Mutating a minibinder against a catechol 2,3-dioxygenase-like enzyme

The target is a catechol 2,3-dioxygenase-like lactoylglutathione lyase family enzyme from Actinomycetes.

Target sequence: MDRSPAPVLAGVHHLKLPVADLARSREWYADRLGYEAAIEFIEDGRLMGCMLRHPRGGPDFALRLDPARAEAAAGFDYFAIGVPDKAAIDELAERLTALGEAHAGVHLATVGWILPMLHDPDGHEIRFYTIEHHTPVNTREHHTPVNAREHHTPVNAREHHTPVGTEGTMTVRDPRETAQQREQAHGAPSAPAAAGRPDHDGAAGRPPEQDRAPAAE

Starting binder sequence: MYKVFESALARIRIETNDGGTPIVTLEFNKPNFTREEWRDIRDLLSDLAKEDPDLAELLEWFDVFRG

Modelled complex:
């Protein structure tokens, strides 16, 4: 049975995230990852959306004010961001550490390096993987761990696997506390762009994330 | 820059502060629109983008939030 060729796709257009506080999240992504607010959307006097663009090649984010969905979506690692190589992921980890942000450090993985356990203010986990692979020589010493490899288990997740014998990984922090490391969150999410400038009543009810108004026309 | 456009369904204001992020403000005259009404709003934004190509990006991101 013959199959049509696969449709053409062009990668990821954007990542859309629900957040509980747009000003807080915009500042967080700017300070930690270098994102810049590209466009703000105000609907009926309320800041409802902010597009973030990365000046050096990260994916675009669309942040949407939606506290209920932010709470529901927290905690899972829905996506990962690529970084070019080990030097880049190390620099990112050092920046995050210097800002007081909790994360599990750069791990030597089977074929590259991973930085896991960074959580944004709503608990969305953001993982980073290098596009660069390390040489196979790094795999021979990672202690055969225990079997856990391909499957399973869990506990080690905290200290992480392991992989392996490279340093850094040994101090993996337990992710459960990551979201709590915000005490240093600069204090001032002073809602800057205050997009609410329009003295609008915010009668906004504009929620349908889509305009799926069915238009049977 | 500062532009204001209106239609029967919505008022759209686009402004750029000093060195700041472009802000698109949408004020709707009712809470729900039919698909045809949403198309009219998109057509207004499309016409704005034709008159000012720097606005085309804004139309794309309007679709991200409201398409």
């Amino acid at each position: 049975m013959d199959r049509s060729p696969a449709p053409v796709l062009a990668g990821v257009h954007h990542l859309k995230l629900p957040v509980a506080d747009l000003a807080r999240s915009r500042e967080w992504y700017a300070d930690r990852l270098g994102y810049e607010a590209a466009i703000e959307f105000i609907e009926d006097g309320r800041l409802m959306g902010c597009m973030l663009r990365h000046p050096r090649g990260g994916p675009d984010f669309a942040l949407r004010l939606d506290p209920a969905r932010a709470e529901a979506a927290a905690g899972f690692d829905y996506f990962a961001i690529g970084v070019p190589d080990k030097a880049a992921i190390d620099e990112l980890a050092e920046r995050l550490t210097a800002l007081g942000e909790a994360h599990a450090g750069v791990h030597l993985a089977t074929v590259g390096w991973i930085l896991p356990m960074l959580h944004d203010p709503d608990g969305h986990e953001i993982r980073f993987y290098t596009i660069e692979h390390h040489t196979p020589v790094n795999t021979r010493e990672h202690h055969t761990p225990v079997n856990a490899r391909e499957h399973h288990t869990p506990v080690n997740a905290r200290e992480h696997h392991t992989p392996v014998g490279t340093e850094g990984t040994m101090t993996v922090r337990d992710p459960r506390e990551t979201a709590q490391q915000r005490e240093q969150a600069h204090g001032a999410p002073s809602a800057p762009a205050a997009a609410g400038r329009p003295d609008h009543d915010g009668a906004a009810g504009r929620p349908p994330e889509q305009d799926r108004a069915p238009a049977a026309e | 820059m500062y532009k204001v456009f209106e239609s029967a369904l919505a008022r759209i204001r686009i402004e750029t502060n000093d060195g700041g992020t472009p802000i698109v403000t949408l004020e709707f005259n009712k809470p729900n629109f039919t698909r045809e009404e949403w198309r009219d709003i998109r057509d207004l934004l499309s016409d704005l983008a034709k008159e000012d190509p720097d606005l085309a990006e804004l139309l794309e991101w309007f679709d991200v939030f409201r398409g």

Every structure and binding outcome described here is a computational prediction, not a measurement.

The first mutant is T21E+I23V+V24I+T25G, all in the binder's third strand. Thr21 lies against target residues Ala37 to Ile39, Ile23 against Glu40, Ile42 and Arg197, Val24 against Phe41, and Thr25 against Ile42. Relative to the starting design, the predicted association is about the same. Glu21 forms a salt bridge with the target's Arg26 but sits near its like-charged Glu40. Ile24 reaches the target's Ile39, while Val23 loses Arg197 and Gly25 nearly lets go of Ile42. Gains and losses may cancel, and the starting design remains the incumbent.

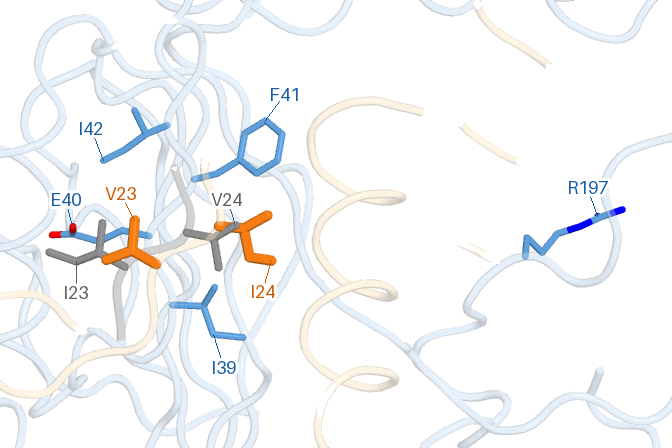
V24I and I23V near target Ile39 to Ile42 and Arg197, with old side chains gray, new ones orange and target residues blue. These views use one predicted model apiece and draw its polar contacts as dashes; the text counts only contacts that most of the models share.

V24M changes a valine that touches the target's Phe41 and makes backbone hydrogen bonds to its Glu40 and Ile42. The modelled association seems to improve, and this mutant becomes the incumbent. Met24 has the same partners in a somewhat shifted pose, so the contacts do not explain the gain, although a flexible methionine may fit the aromatic ring better.

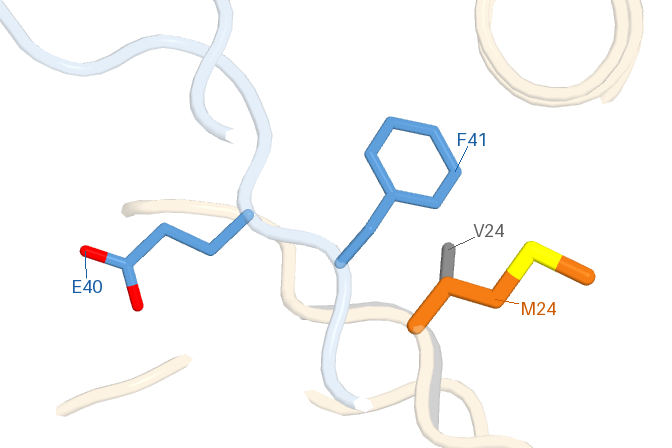
V24M with target Glu40 and Phe41, the old binder superposed on the new pose.

E57F replaces a glutamate in the binder's second helix that rests against the target's Ile39 and forms a salt bridge with its Arg53. Predicted binding deteriorates, and the mutation is dropped. Phe57 keeps the Ile39 contact but cannot pair with the arginine, the likely cost. The binder also moves, and its Thr21 leaves target residues Ala37 to Ile39.

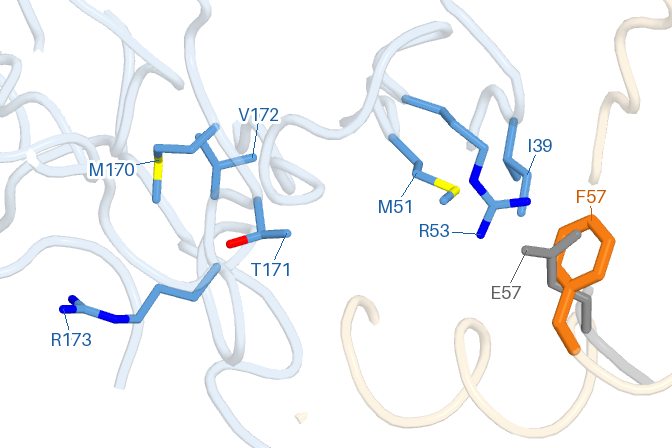
E57F with target Ile39, Met51, Arg53 and Met170 to Arg173.

L55S alters a leucine in the same helix that has no consistent contact with the target. It is predicted to weaken binding and is not kept. Ser55 makes no lasting contact either, yet the binder docks differently. Perhaps the leucine supports the binder's own fold in a way that a small polar residue cannot.

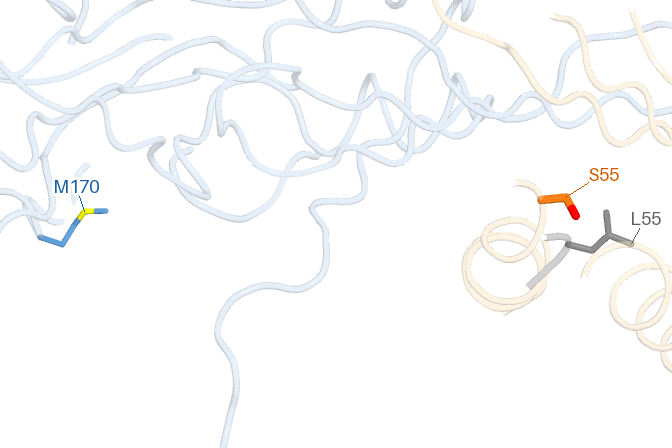
L55S with target Met170.

E57A shortens the glutamate that touches the target's Ile39 and Arg53. The calculation classes it as affinity-reducing, so the incumbent stands. Ala57 reaches neither residue, and the binder's Thr21 again loses its hold. Two quite different side chains now give the same result, which points to the missing salt bridge.

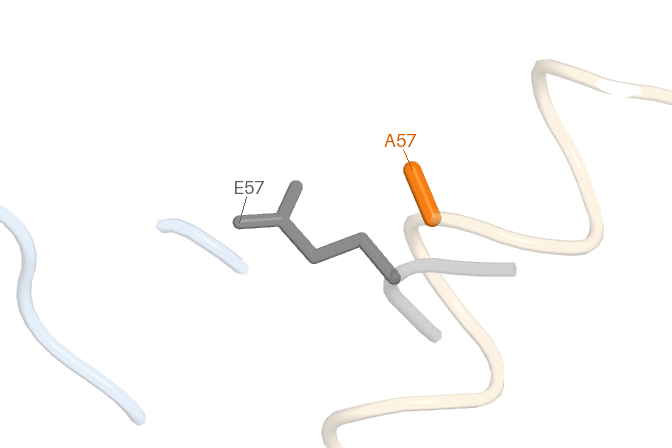
E57A, the old binder superposed on the new pose, with no target residue near enough to draw.

E57L puts an aliphatic side chain at that same site beside the target's Ile39 and Arg53. Binding is predicted to be impaired, and Glu57 stays. Leu57 touches Ile39, but the binder adopts another pose. Hydrophobic contact here apparently cannot stand in for the charge pair.

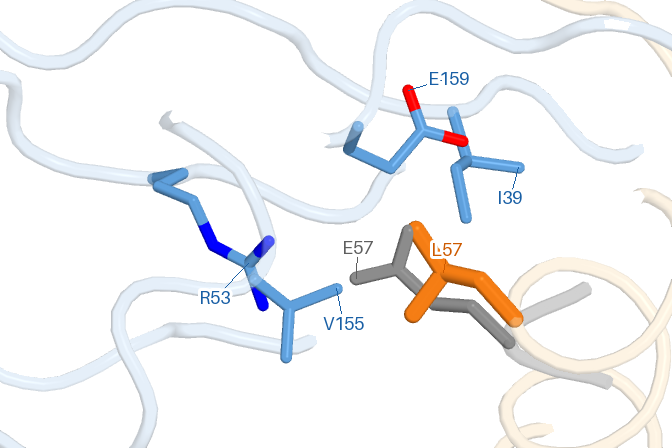
E57L with target Ile39, Arg53, Val155 and Glu159, the old binder superposed on the new pose.

R35H+E57S+L58M+V64Y involves both helices. Arg35 has no regular target partner, Glu57 pairs with the target's Arg53, Leu58 touches its Ile39, and Val64 lies against its His14 with a backbone hydrogen bond to Lys16. Relative to the incumbent, the predicted association weakens, and the set is discarded. In a changed pose, Met58 keeps Ile39, Tyr64 adds a hydrogen bond to the target's His13, and His35 and Ser57 engage nothing consistently. The lost salt bridge is the natural suspect, but the mutations cannot be judged separately.

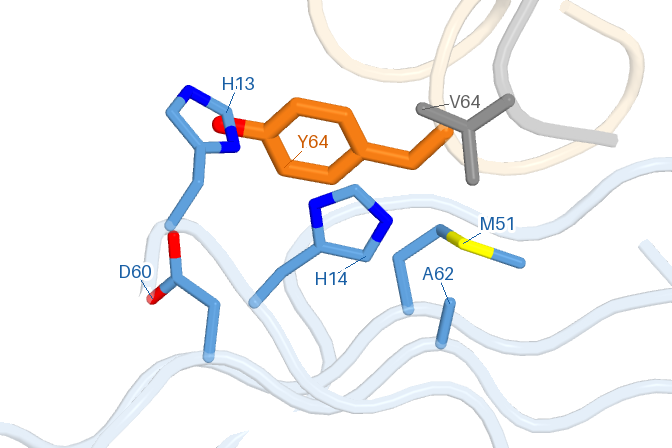
V64Y with target His13, His14, Met51, Asp60 and Ala62.

E27I changes a third-strand glutamate that only grazes the target's Asp44. The modelled association seems to deteriorate, and the mutation is left behind. Ile27 merely brushes the target's Ile42. The strand appears to slip, with binder Met24 now bonding to target Ala38 and binder Leu26 to target Glu40, while Thr21 loses its contacts. The isoleucine seems to offer little in return.

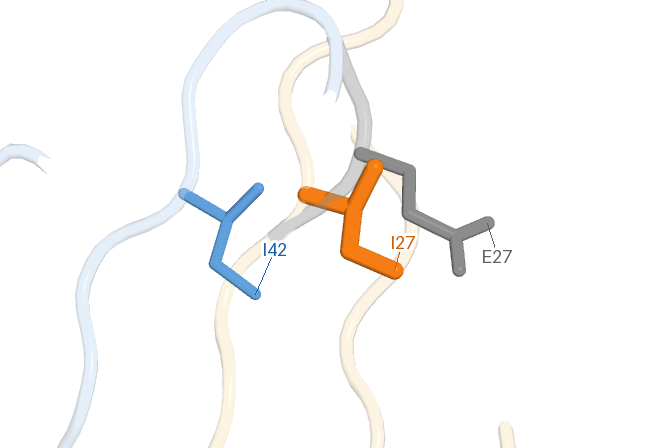
E27I with target Ile42, the old binder superposed on the new pose.

F28L trims a phenylalanine that lies against the target's Glu43 and Asp44 and hydrogen-bonds to Asp44 through its backbone. Predicted binding improves, giving a new incumbent. Leu28 retains both interactions with Asp44 but loses Glu43, as does the binder's Arg66. Lost contacts hardly explain a gain, though a smaller side chain may sit more easily beside this acidic turn.

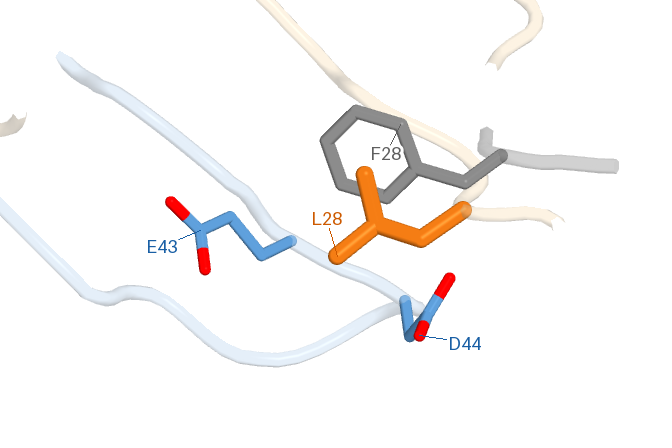
F28L with target Glu43 and Asp44.

G19R+N29V changes two binder loop residues, neither in sustained contact with the target. The pair is predicted to strengthen binding and is carried forward. The pose adjusts, but neither new residue finds a stable partner, so the reason is unclear. Altered loop conformations or long-range attraction between the arginine and the target's acidic residues are possibilities.

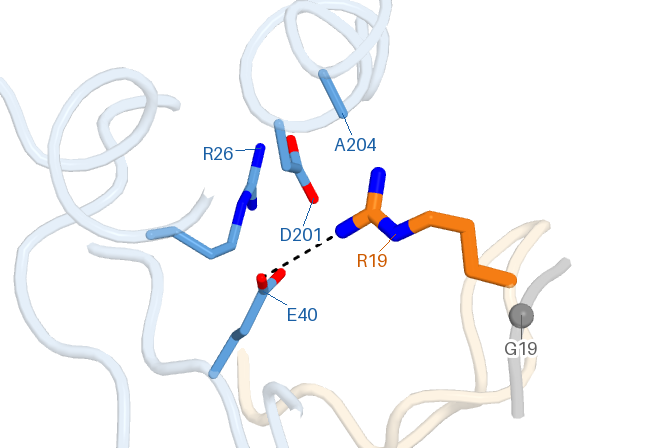
G19R with target Arg26, Glu40, Asp201 and Ala204, the old binder superposed on the new pose.

P31T replaces a loop proline that also stays clear of the target. It comes out as affinity-reducing in the prediction and is not adopted. Thr31 gains no partner, while the binder's Glu60 and Phe65 stop leaning on the target's His13 and Leu63, respectively. In this background, freeing the loop may disturb how the binder sits.

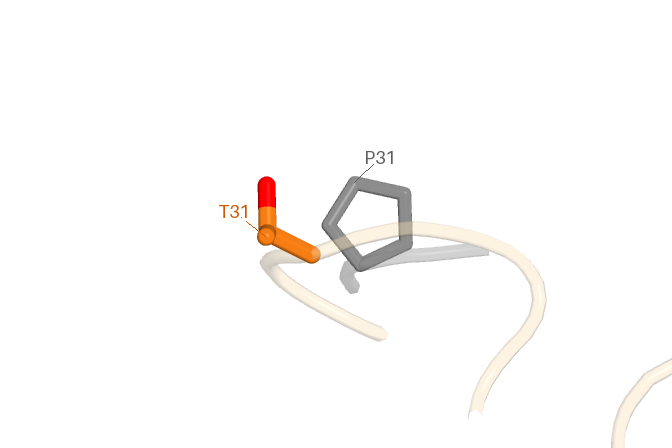
P31T, with no target residue near enough to draw.

E27Q+P31T+L44F+S46A combines that substitution with three others. Of the original residues, only Glu27 meets the target, and only lightly, at Asp44. Binding is predicted to be improved, and all four mutations enter the incumbent. Gln27 now rests on the target's Ile42 and Thr31 on its Glu43, while Phe44 and Ala46 in the binder's first helix make no regular target contact.

The strand has slid by about two residues, so binder Ile23 takes over from Thr21 at target Ala37 and Ala38, and binder Met24 pairs with Ala38. Removing a negative charge beside an acidic strand may help, but no single mutation can be credited. A similar slip accompanied E27I, so sliding alone is evidently not enough, and the effect of Thr31 may depend on its context.

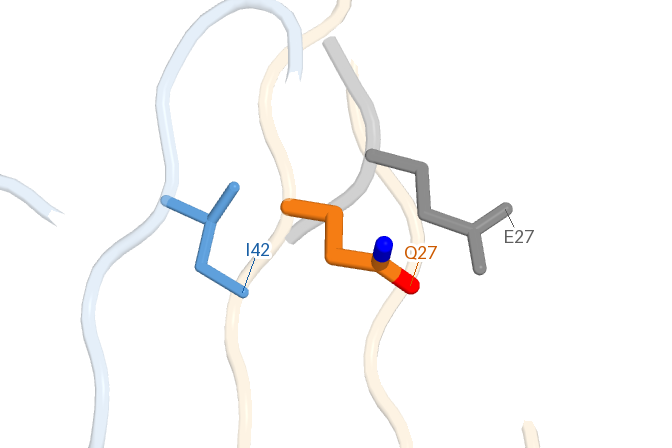
E27Q with target Ile42, the old binder superposed on the new pose.

Q27A cuts back the glutamine lying against the target's Ile42. Relative to the incumbent, it weakens the computed association, and Gln27 is retained. Ala27 still touches Ile42 in a shifted pose. The longer side chain may cover it better, though the contacts alone do not show why.

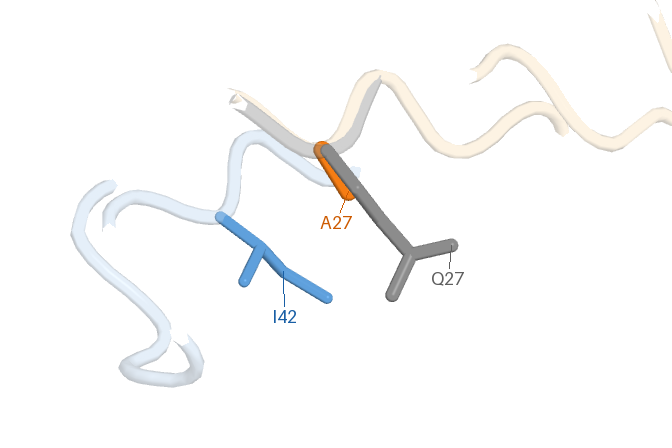
Q27A with target Ile42.

T21N+Q27S+K30H+T31N makes four polar substitutions. Thr21 now touches and hydrogen-bonds to the target's Glu36, Gln27 meets its Ile42, Lys30 skims its Glu43 and Asp44, and Thr31 lies against Glu43. The modelled association seems to hold, and the incumbent is unchanged. Asn21 keeps the hydrogen bond, His30 and Asn31 behave much like their predecessors, and binder Trp61 gains target His13. Ser27 makes only marginal contact with Ile42, so either that contact is dispensable or the other changes compensate.

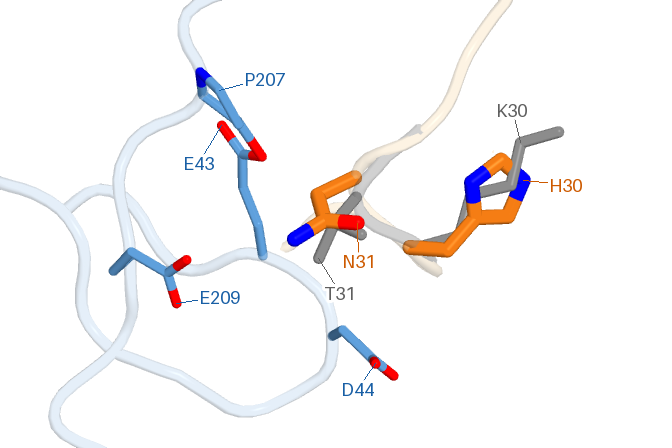
T31N and K30H with target Glu43, Asp44, Pro207 and Glu209, the old binder superposed on the new pose.

T16R+E60H changes a second-strand threonine with no settled target contact and a helix glutamate hydrogen-bonded to the target's His13. Predicted binding deteriorates sharply, and both mutations are rejected. His60 keeps that bond and lies against His13, while Arg16 finds no partner. The binder's Ile23, however, loses target Ala37, Ala38 and Glu40. A displaced strand may be the cause, and either mutation could be responsible.

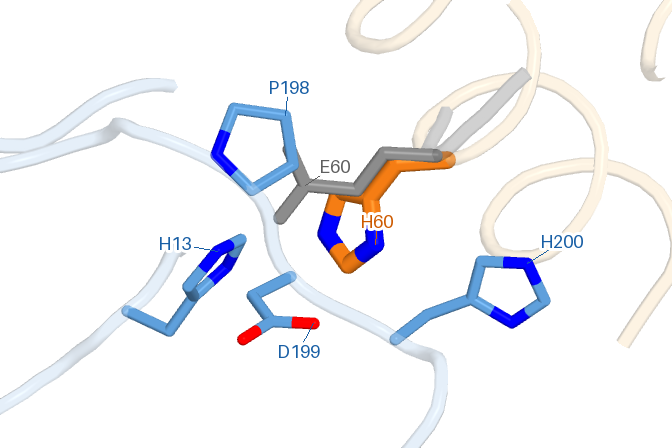
E60H with target His13 and Pro198 to His200, the old binder superposed on the new pose.

P22A+K30E alters residues at either end of the third strand. Pro22 lightly touches the target's Ala37 and Ala38, and Lys30 its Glu43 and Asp44. The pair is predicted to weaken binding greatly and is set aside. Ala22, which has the amide hydrogen that proline lacks, makes backbone bonds to target Ala38 and Glu40. Binder Met24 loses its bond to Ala38 and Thr21 returns to target Ala37, suggesting a slide back toward the earlier register. Glu30 loses contact, plausibly repelled by the acidic turn. Either effect could account for the loss.

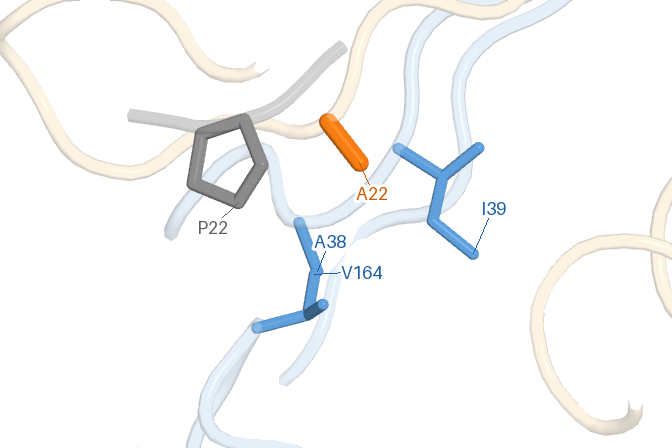
P22A with target Ala38, Ile39 and Val164, the old binder superposed on the new pose.

I23E places a charge where isoleucine covers the target's Ala37, Ala38 and Glu40. The prediction classes it as strongly affinity-reducing, and Ile23 stays. The binder docks another way, with Glu23 against target Glu40 and Ile42 and away from both alanines. Lost hydrophobic contact and repulsion between the glutamates probably both contribute.

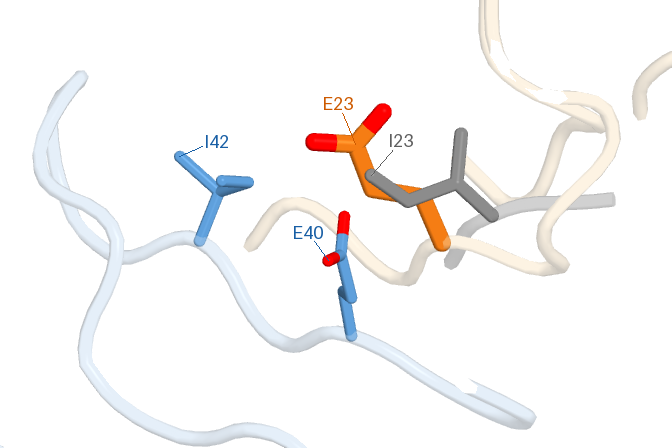
I23E with target Glu40 and Ile42, the old binder superposed on the new pose.

E57Q swaps the carboxylate paired with the target's Arg53 for an amide. Binding is predicted to be impaired, so the incumbent is kept. Gln57 only grazes the target's Ile39 and Arg53, and binder Thr25 loses its hydrogen bond to target Glu40. With the shape nearly conserved, this is the clearest indication that the charge itself matters.

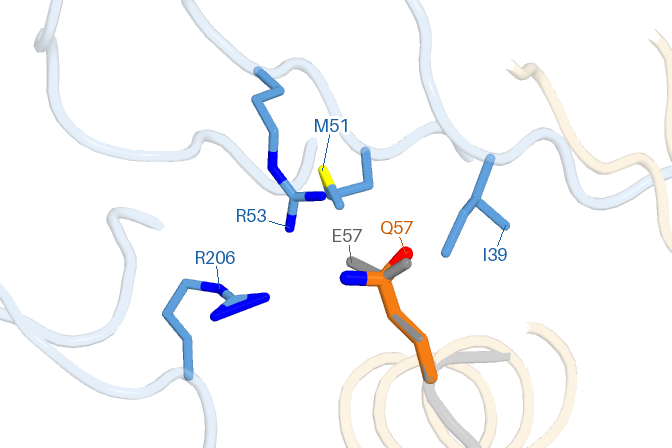
E57Q with target Ile39, Met51, Arg53 and Arg206.

The best design overall carries G19R+V24M+E27Q+F28L+N29V+P31T+L44F+S46A. It is predicted to bind far better than the starting design, and its interface is modelled with confidence.

Final binder sequence: MYKVFESALARIRIETNDRGTPIMTLQLVKTNFTREEWRDIRDFLADLAKEDPDLAELLEWFDVFRG

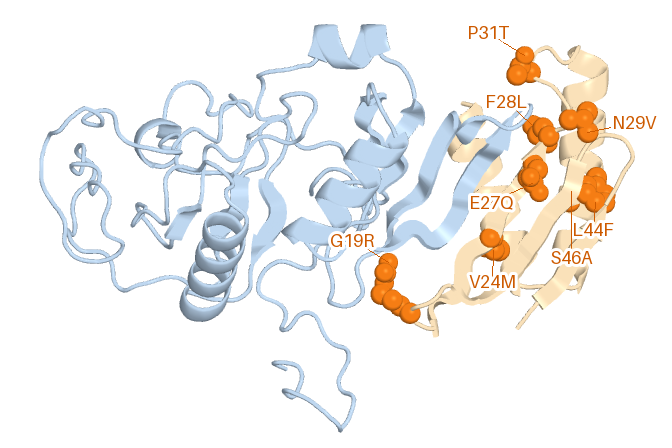
The final complex, with the target pale blue, the binder pale orange and side chains that differ from the start as orange spheres.

The predictions favor a binder that pairs a strand with target residues Ala38 to Asp44, through the backbones of binder Met24, Leu26 and Leu28. Along that strand they favor a hydrophobic residue at 23, methionine over valine at 24, and leucine over phenylalanine at 28. Neutral glutamine suits position 27, though serine is tolerated alongside other changes. Pro22 may help set the register.

In the second helix, the models favor a negative charge at 57 facing the target's Arg53, since every replacement tried fares worse. Binder Leu58, Trp61, Phe62 and Phe65 gather around the target's Phe41, with Trp61 and Phe65 also covering its Met51 and Ala62. These aromatics are never mutated, so their importance is inferred from structure alone. Binder Glu60 and Val64 secure the edge at target His13, His14 and Lys16.

The predictions argue against an acidic residue at 23 beside the target's Glu40, against serine in place of binder Leu55, and against the combinations P22A+K30E and T16R+E60H. They favor preserving the strand pairing and the salt bridge over simply adding contacts.